The binder covered a largely helical surface of the MgsA AAA+ ATPase C-terminal domain-containing protein of Biomphalaria glabrata, where aromatic and aliphatic side chains lay among charged ones. All structures and binding effects described here were predicted by computation, and none was an experimental observation.

The target sequence was: MRGSDASAALYWMTRMLEGGENPLFIARRLVIFASEDIGLADPAALNLAVATHQACQFIGMPECNLNLAHCVIYLARAPKSTEVLQALQAARKCVQSHQGALPPVPLHLRNAPNKFLKNLGNDLL

The starting binder, a 120-residue nanobody, was: QVQLQESGGGLVQAGGSLRLSCAASGRSISDYDMAWFRQTPGKEREFVAAISPSGGATLYADSVKGRLTISRGNAKNTVSLQMNVLKPDDTAVYYCAALLLLLGAGRGYWGQGTQVTVSS

Predicted complex (target, then binder):
């Protein structure tokens, strides 16, 4: 799923652009792909996809087609993992099975270095 | 996320026509490449057709070009495959897929398939 997948994806991207697809919608989908299909297998993928989206906004067509091609080739060749998507789906299922208000954050998790989790726990108590 | 349900398969004589439909639920397909694949027993799934989110680009396998037409109705959250001049070699299970830039073919969202059988 490497060289030939990159060539096929690039060909399809070119067909989409010729068919009038908005380059920002293509870039948006590359950002989605970088987390859904690549995730933690290649942590640089999301950064490249976001930079590509910003480049497309800043530069526009036709010049941003090279930024898009760069990102497509990288993502096509990158190692793949859906573990982030699967973990998110499991967490959503857990929340939905409680049928209402979320339980408060346990106190032992409040020692995590993440300020968001610390603030959430304080707000709930 | 996206749940896909194919319909419209069945038995048809060679030279005949069928229209396959794929209904999506859970999320809009307007952001996805939509594709049809098919699989015969003992073989790997093969690409049949794809359509871009806007419908402005389509791609067909050489074996079906000119006979099959993919279309989408984003407002109805559906994808269709019009199949004309059917041949016995078109006999397969047809799968609808929602993909991102065709890159996630093995990791996209897939329907359960619908059987198409073409008798000679």
């Amino acid at each position: 799923m490497r060289g030939s997948d990159a060539s096929a994806a690039l060909y399809w991207m070119t067909r989409m652009l010729e068919g009038g697809e908005n380059p920002l919608f293509i870039a948006r989908r590359l950002v989605i792909f970088a987390s859904e299909d690549i995730g933690l297998a290649d942590p640089a993928a999301l950064n490249l996809a976001v930079a590509t989206h910003q480049a497309c906004q800043f530069i526009g067509m036709p010049e941003c087609n090279l930024n898009l091609a760069h990102c497509v080739i990288y993502l096509a060749r990158a190692p793949k993992s859906t573990e982030v998507l699967q973990a998110l789906q499991a967490a959503r299922k857990c929340v939905q099975s409680h049928q209402g208000a979320l339980p408060p954050v346990p106190l032992h998790l409040r020692n995590a270095p993440n300020k968001f989790l610390k603030n959430l726990g304080n707000d709930l108590l | 996320q996206v749940q896909l349900q194919e319909s419209g398969g069945g038995l048809v004589q060679a030279g005949g026509s069928l229209r396959l439909s794929c209904a999506a639920s859970g999320r809009s397909i307007s952001d996805y490449d939509m594709a049809w694949f098919r699989q015969t027993p003992g073989k790997e799934r093969e690409f049949v057709a794809a359509i871009s989110p806007s419908g402005g680009a389509t791609l067909y396998a050489d074996s079906v070009k000119g006979r099959l037409t993919i279309s989408r109705g984003n407002a109805k959250n559906t994808v269709s495959l019009q199949m004309n001049v059917l041949k016995p070699d078109d006999t397969a299970v047809y799968y609808c897929a929602a993909l991102l830039l065709l890159l996630g073919a093995g990791r996209g969202y897939w329907g359960q398939g619908t059987q198409v059988t073409v008798s000679s």

Residues were numbered sequentially along each chain, without an antibody numbering scheme. Each round modified the incumbent, the best design up to that point.

## Round 1: position 33

Replacing D with K at position 33, in CDR1, severely compromised predicted affinity. D33 had formed a salt bridge with target R29 and had both packed against and hydrogen-bonded to target W12. The variant could not be placed reliably, plausibly because lysine brought a positive charge toward the arginine. D33 was retained.

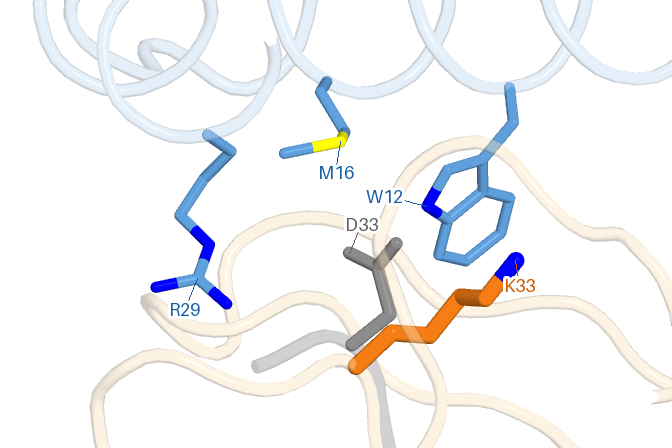
D to K at position 33, with the old side chain in gray, the new in orange, and target W12, M16 and R29 in blue. Throughout, dashed lines are the polar contacts of just the one model drawn; the description keeps to bonds found in a majority of the models.

## Round 2: position 51

I to R at position 51, in CDR2, was predicted to make the nanobody bind much as before. Both side chains only grazed target W12, which probably explained the tolerance. Binder A57 gained contact with target M16, but the incumbent stood.

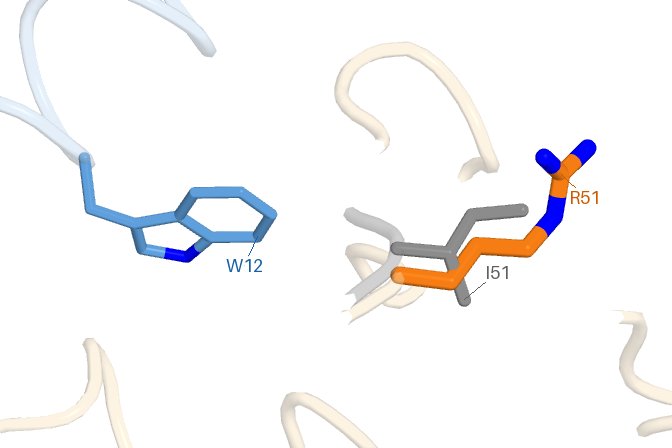
I to R at position 51, beside target W12.

## Round 3: position 109

With Y to F at position 109, in CDR3, the modelled complex seemed about as tightly bound. Tyrosine had brushed target E36 and L85, and phenylalanine made no persistent contact, suggesting that the hydroxyl contributed little. The replacement was set aside.

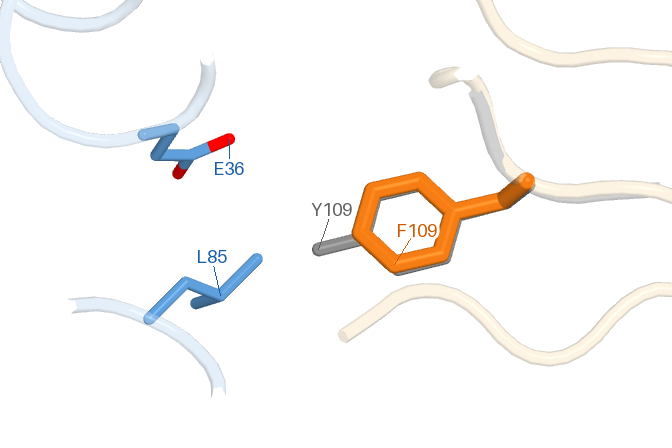
Y to F at position 109, with target E36 and L85.

## Round 4: positions 31 and 109

Judged against the incumbent, D to Y at position 31 with Y to Q at position 109 conferred no clear change in predicted binding. Y31 exchanged a salt bridge to target R28 for packing against target F25 and R28 and a backbone hydrogen bond to target R29. Q109 scarcely reached target D37. Gains and losses may have balanced, and neither replacement was kept.

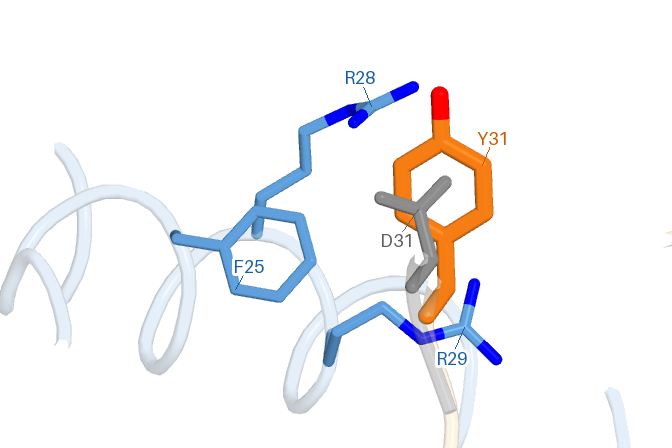
D to Y at position 31, with target F25, R28 and R29.

## Round 5: positions 52 and 55

S to V at position 52 with G to E at position 55 compromised predicted affinity. S52 had rested against target W12 and hydrogen-bonded to target E21, whereas G55 had no stable contact. Branching at 52 or a new charge in the CDR2 loop might have been responsible, but no dependable pose emerged, and the pair was discarded.

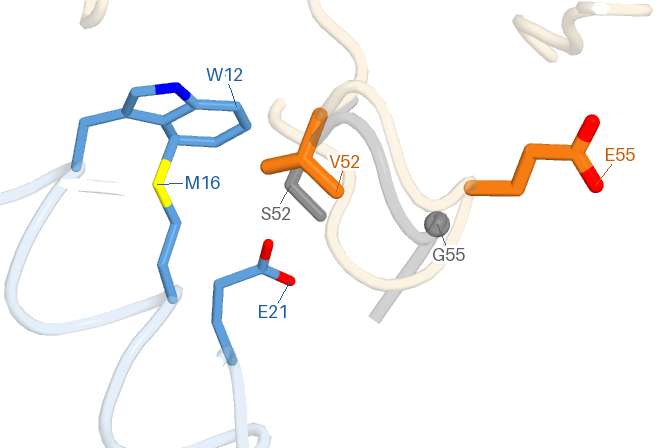
S to V at position 52 and G to E at position 55, with target W12, M16 and E21.

## Round 6: positions 33, 52 and 56

Together, D to V at position 33, S to H at position 52 and G to N at position 56 were predicted to make the nanobody bind far worse. Valine could not reproduce the polar bonds of D33 to target W12 and R29, and histidine may have crowded the same tryptophan. G56 had only skimmed target G19. The variant's placement was uncertain, no single replacement could be blamed, and all were dropped.

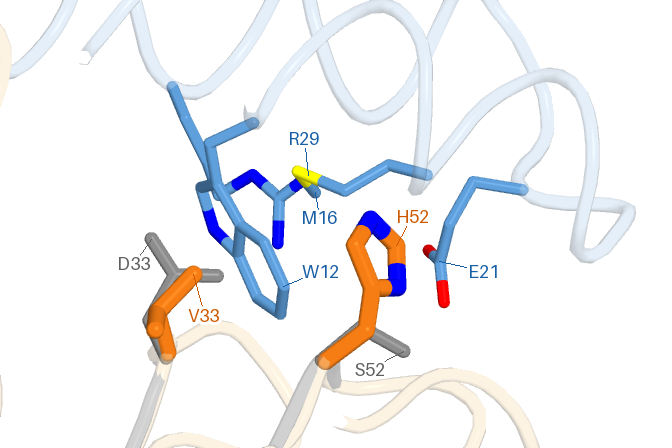
S to H at position 52 and D to V at position 33, laid onto the earlier design's pose, with target W12, M16, E21 and R29.

## Round 7: position 58

With T to S at position 58, the computed complex seemed about as tightly bound. Both residues made a backbone hydrogen bond to target R15, which apparently did not need threonine's methyl group. The incumbent was unchanged.

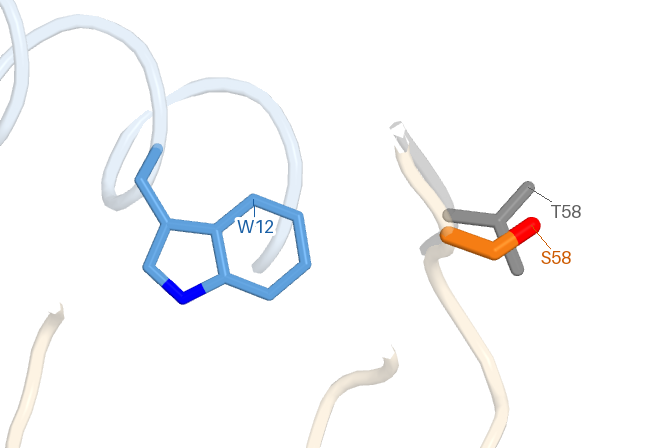
T to S at position 58, with target W12.

## Round 8: position 107

Relative to the incumbent, R to G at position 107 made no appreciable difference to predicted binding. Arginine had lain against target K80 and hydrogen-bonded to its backbone. Glycine merely grazed target D37, while binder A57 gained packing against target M16. The arginine's contacts thus appeared dispensable, although glycine was not adopted.

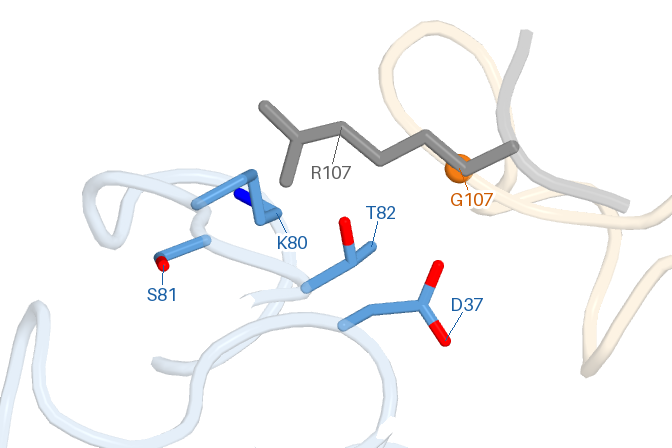
R to G at position 107, with target D37, K80, S81 and T82.

## Round 9: position 101

L to F at position 101, in CDR3, improved predicted affinity. Phenylalanine preserved leucine's packing against target M16, I26 and L30 and added target R29, while binder L103 reached target D5. The larger ring probably filled this mostly hydrophobic site more completely. The variant became the incumbent.

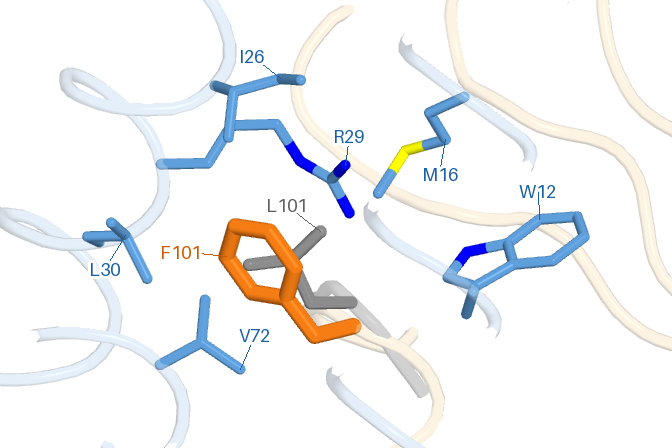
L to F at position 101, among target W12, M16, I26, R29, L30 and V72.

## Round 10: position 33

D to V at position 33, this time alone, was predicted to make the nanobody bind worse. Valine packed against target W12 and M16 but forfeited the hydrogen bond to W12 and the salt bridge to target R29. The pose shifted, and binder P53 left target R29 for M16 and E21. As with lysine, the result suggested that this site favored aspartate's carboxylate, and D33 stayed.

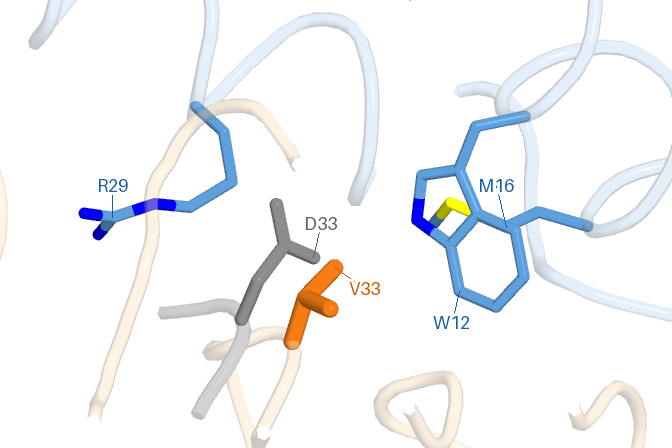
D to V at position 33, with target W12, M16 and R29.

## Round 11: position 57

With A to G at position 57, the modelled complex seemed more loosely bound. Alanine had packed against target W12 and R15, which glycine hardly touched. Losing the methyl group, and perhaps some loop rigidity, apparently outweighed new contacts from binder S52 and P53 to target E21. The replacement was rejected.

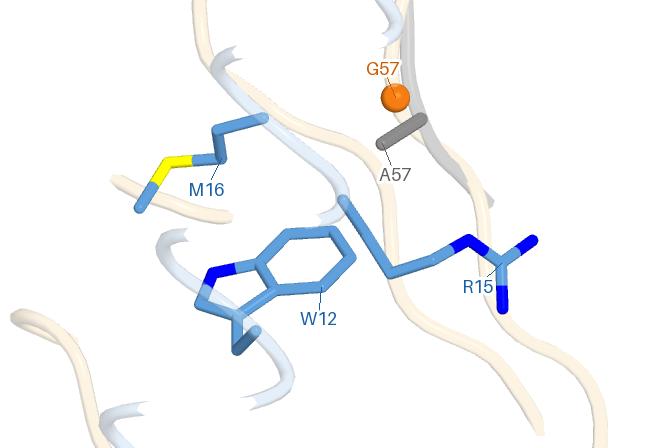
A to G at position 57, with target W12, R15 and M16.

## Round 12: position 56

Judged against the incumbent, G to S at position 56 conferred improved predicted binding. Where glycine had only brushed target G19, serine packed against target G19 and E21 and hydrogen-bonded to the latter. Binder A57 also gained contact with target M16. A small polar side chain seemed to suit this edge of the site, and S56 was carried forward.

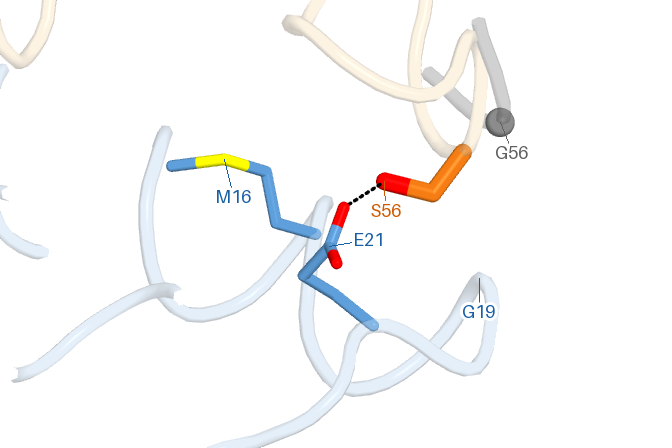
G to S at position 56, with target M16, G19 and E21.

## Round 13: positions 52, 107 and 109

Combining S to D at position 52, R to D at position 107 and Y to R at position 109 improved predicted affinity. R109 formed salt bridges with target E36 and D37, an acidic patch that tyrosine had scarcely engaged. D52 kept serine's packing against target W12 and M16, and D107 relinquished target K80. Elsewhere, binder F101 gained target A9, M13 and V72, while binder S54 and S56 lost their hydrogen bonds to target E21. The new salt bridges offered a likely explanation, but R109 was never tested alone. All three replacements entered the incumbent.

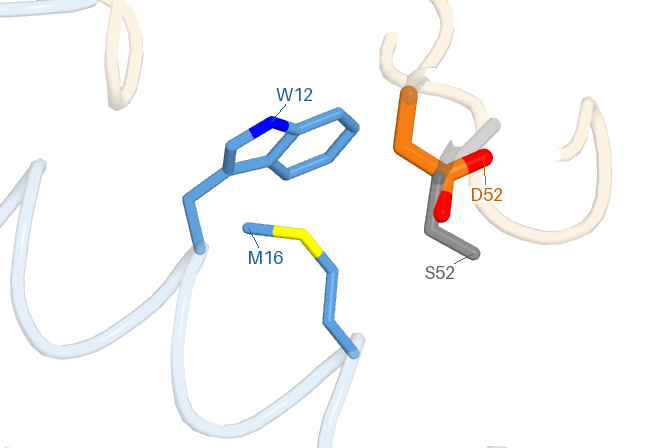
S to D at position 52, with target W12 and M16.

## Round 14: position 27

R to A at position 27, in CDR1, was predicted to make the nanobody bind worse. Arginine had formed a salt bridge with target E36 despite lying near the like charge of target R28. Alanine made no lasting contact, and binder A105 lost its packing against target D37. The attraction had presumably outweighed the repulsion, and R27 was retained.

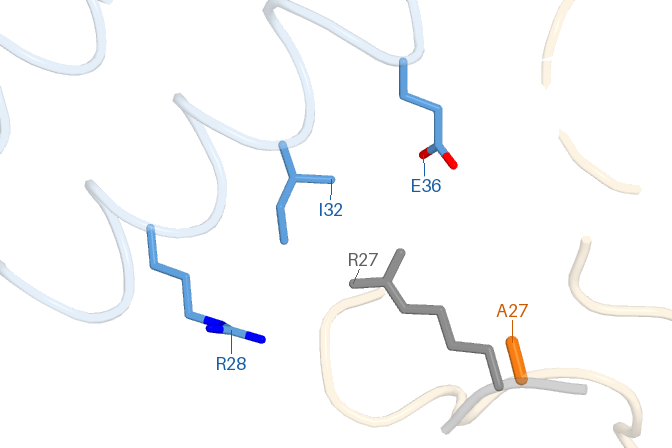
R to A at position 27, with target R28, I32 and E36.

## Round 15: positions 31, 32 and 102

With D to W at position 31, Y to S at position 32 and L to I at position 102, the predicted complex seemed far more loosely bound. D31 had engaged target R28, R29 and I32, binder Y32 had hydrogen-bonded to target E36, and binder L102 had leaned on target W12. Disturbing all these together may have been too costly, but without a reliable pose or separate tests the cause remained unresolved. None was kept.

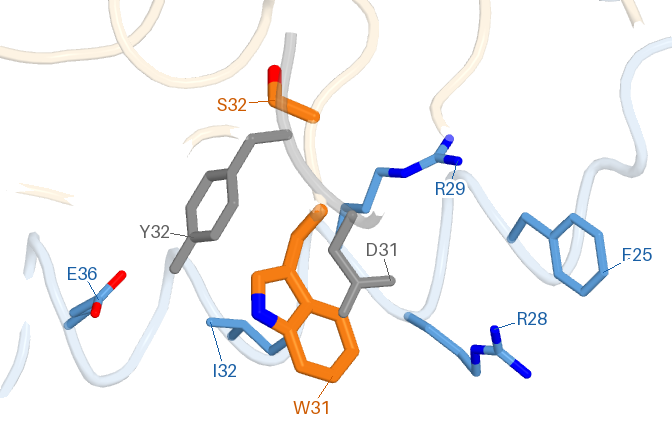
D to W at position 31 and Y to S at position 32, with target F25, R28, R29, I32 and E36.

## Round 16: positions 57 and 100

Against the incumbent, A to Q at position 57 with L to W at position 100 conferred stronger predicted binding. Q57 retained packing against target W12 and R15, added target M16, and hydrogen-bonded to R15. W100 kept leucine's contacts with target I32 and F33 and extended to target R29 and E36. Binder Y32 gained packing against target E36, while binder D31 lost target I32. Either larger side chain could have helped by covering more surface, and both were accepted.

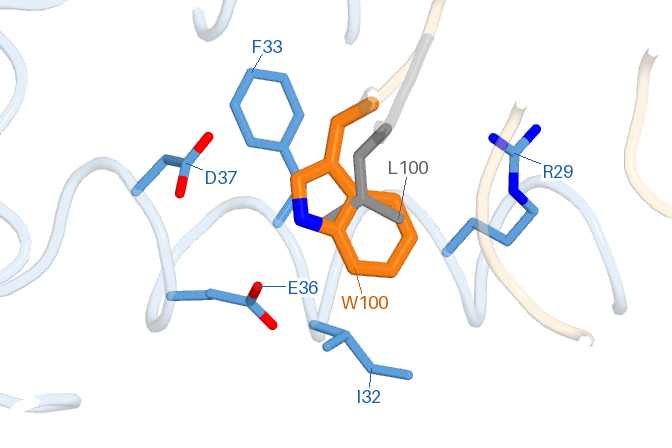
L to W at position 100, with target R29, I32, F33, E36 and D37.

## The resulting interface

The design from round 16 was the best overall, with a confidently modelled interface and far better predicted binding than the start. It carried D52, S56, Q57, W100, F101, D107 and R109.

Its sequence was: QVQLQESGGGLVQAGGSLRLSCAASGRSISDYDMAWFRQTPGKEREFVAAIDPSGSQTLYADSVKGRLTISRGNAKNTVSLQMNVLKPDDTAVYYCAALWFLLGAGDGRWGQGTQVTVSS

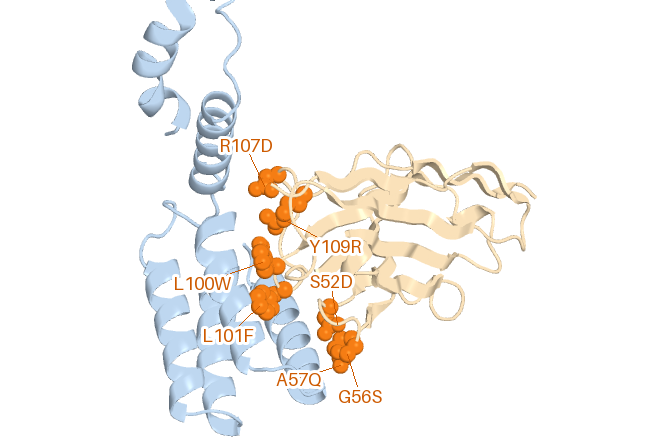
The whole final complex, with the target in pale blue, the binder in pale orange, and side chains differing from the start as orange spheres.

The predictions favored a hydrophobic CDR3 against the target helices: an aromatic ring at binder position 101 among target M16, I26 and L30, accompanied by W100 and L103 on target F33 and L102 on target W12. Around this core they favored complementary charges, with aspartate at binder position 33 facing target R29, and arginines at 27 and probably 109 facing the acidic patch at target E36 and D37. In CDR2, they preferred serine at 56 and a side chain at 57 able to reach target W12 and R15. Support for D52, Q57, W100, D107 and R109 came only from combined replacements.

The changes to avoid, on these predictions, were lysine or valine at binder position 33, alanine at 27 and glycine at 57. Valine or histidine at 52, and joint alteration of 31, 32 and 102, also warranted caution, although their individual effects were never isolated.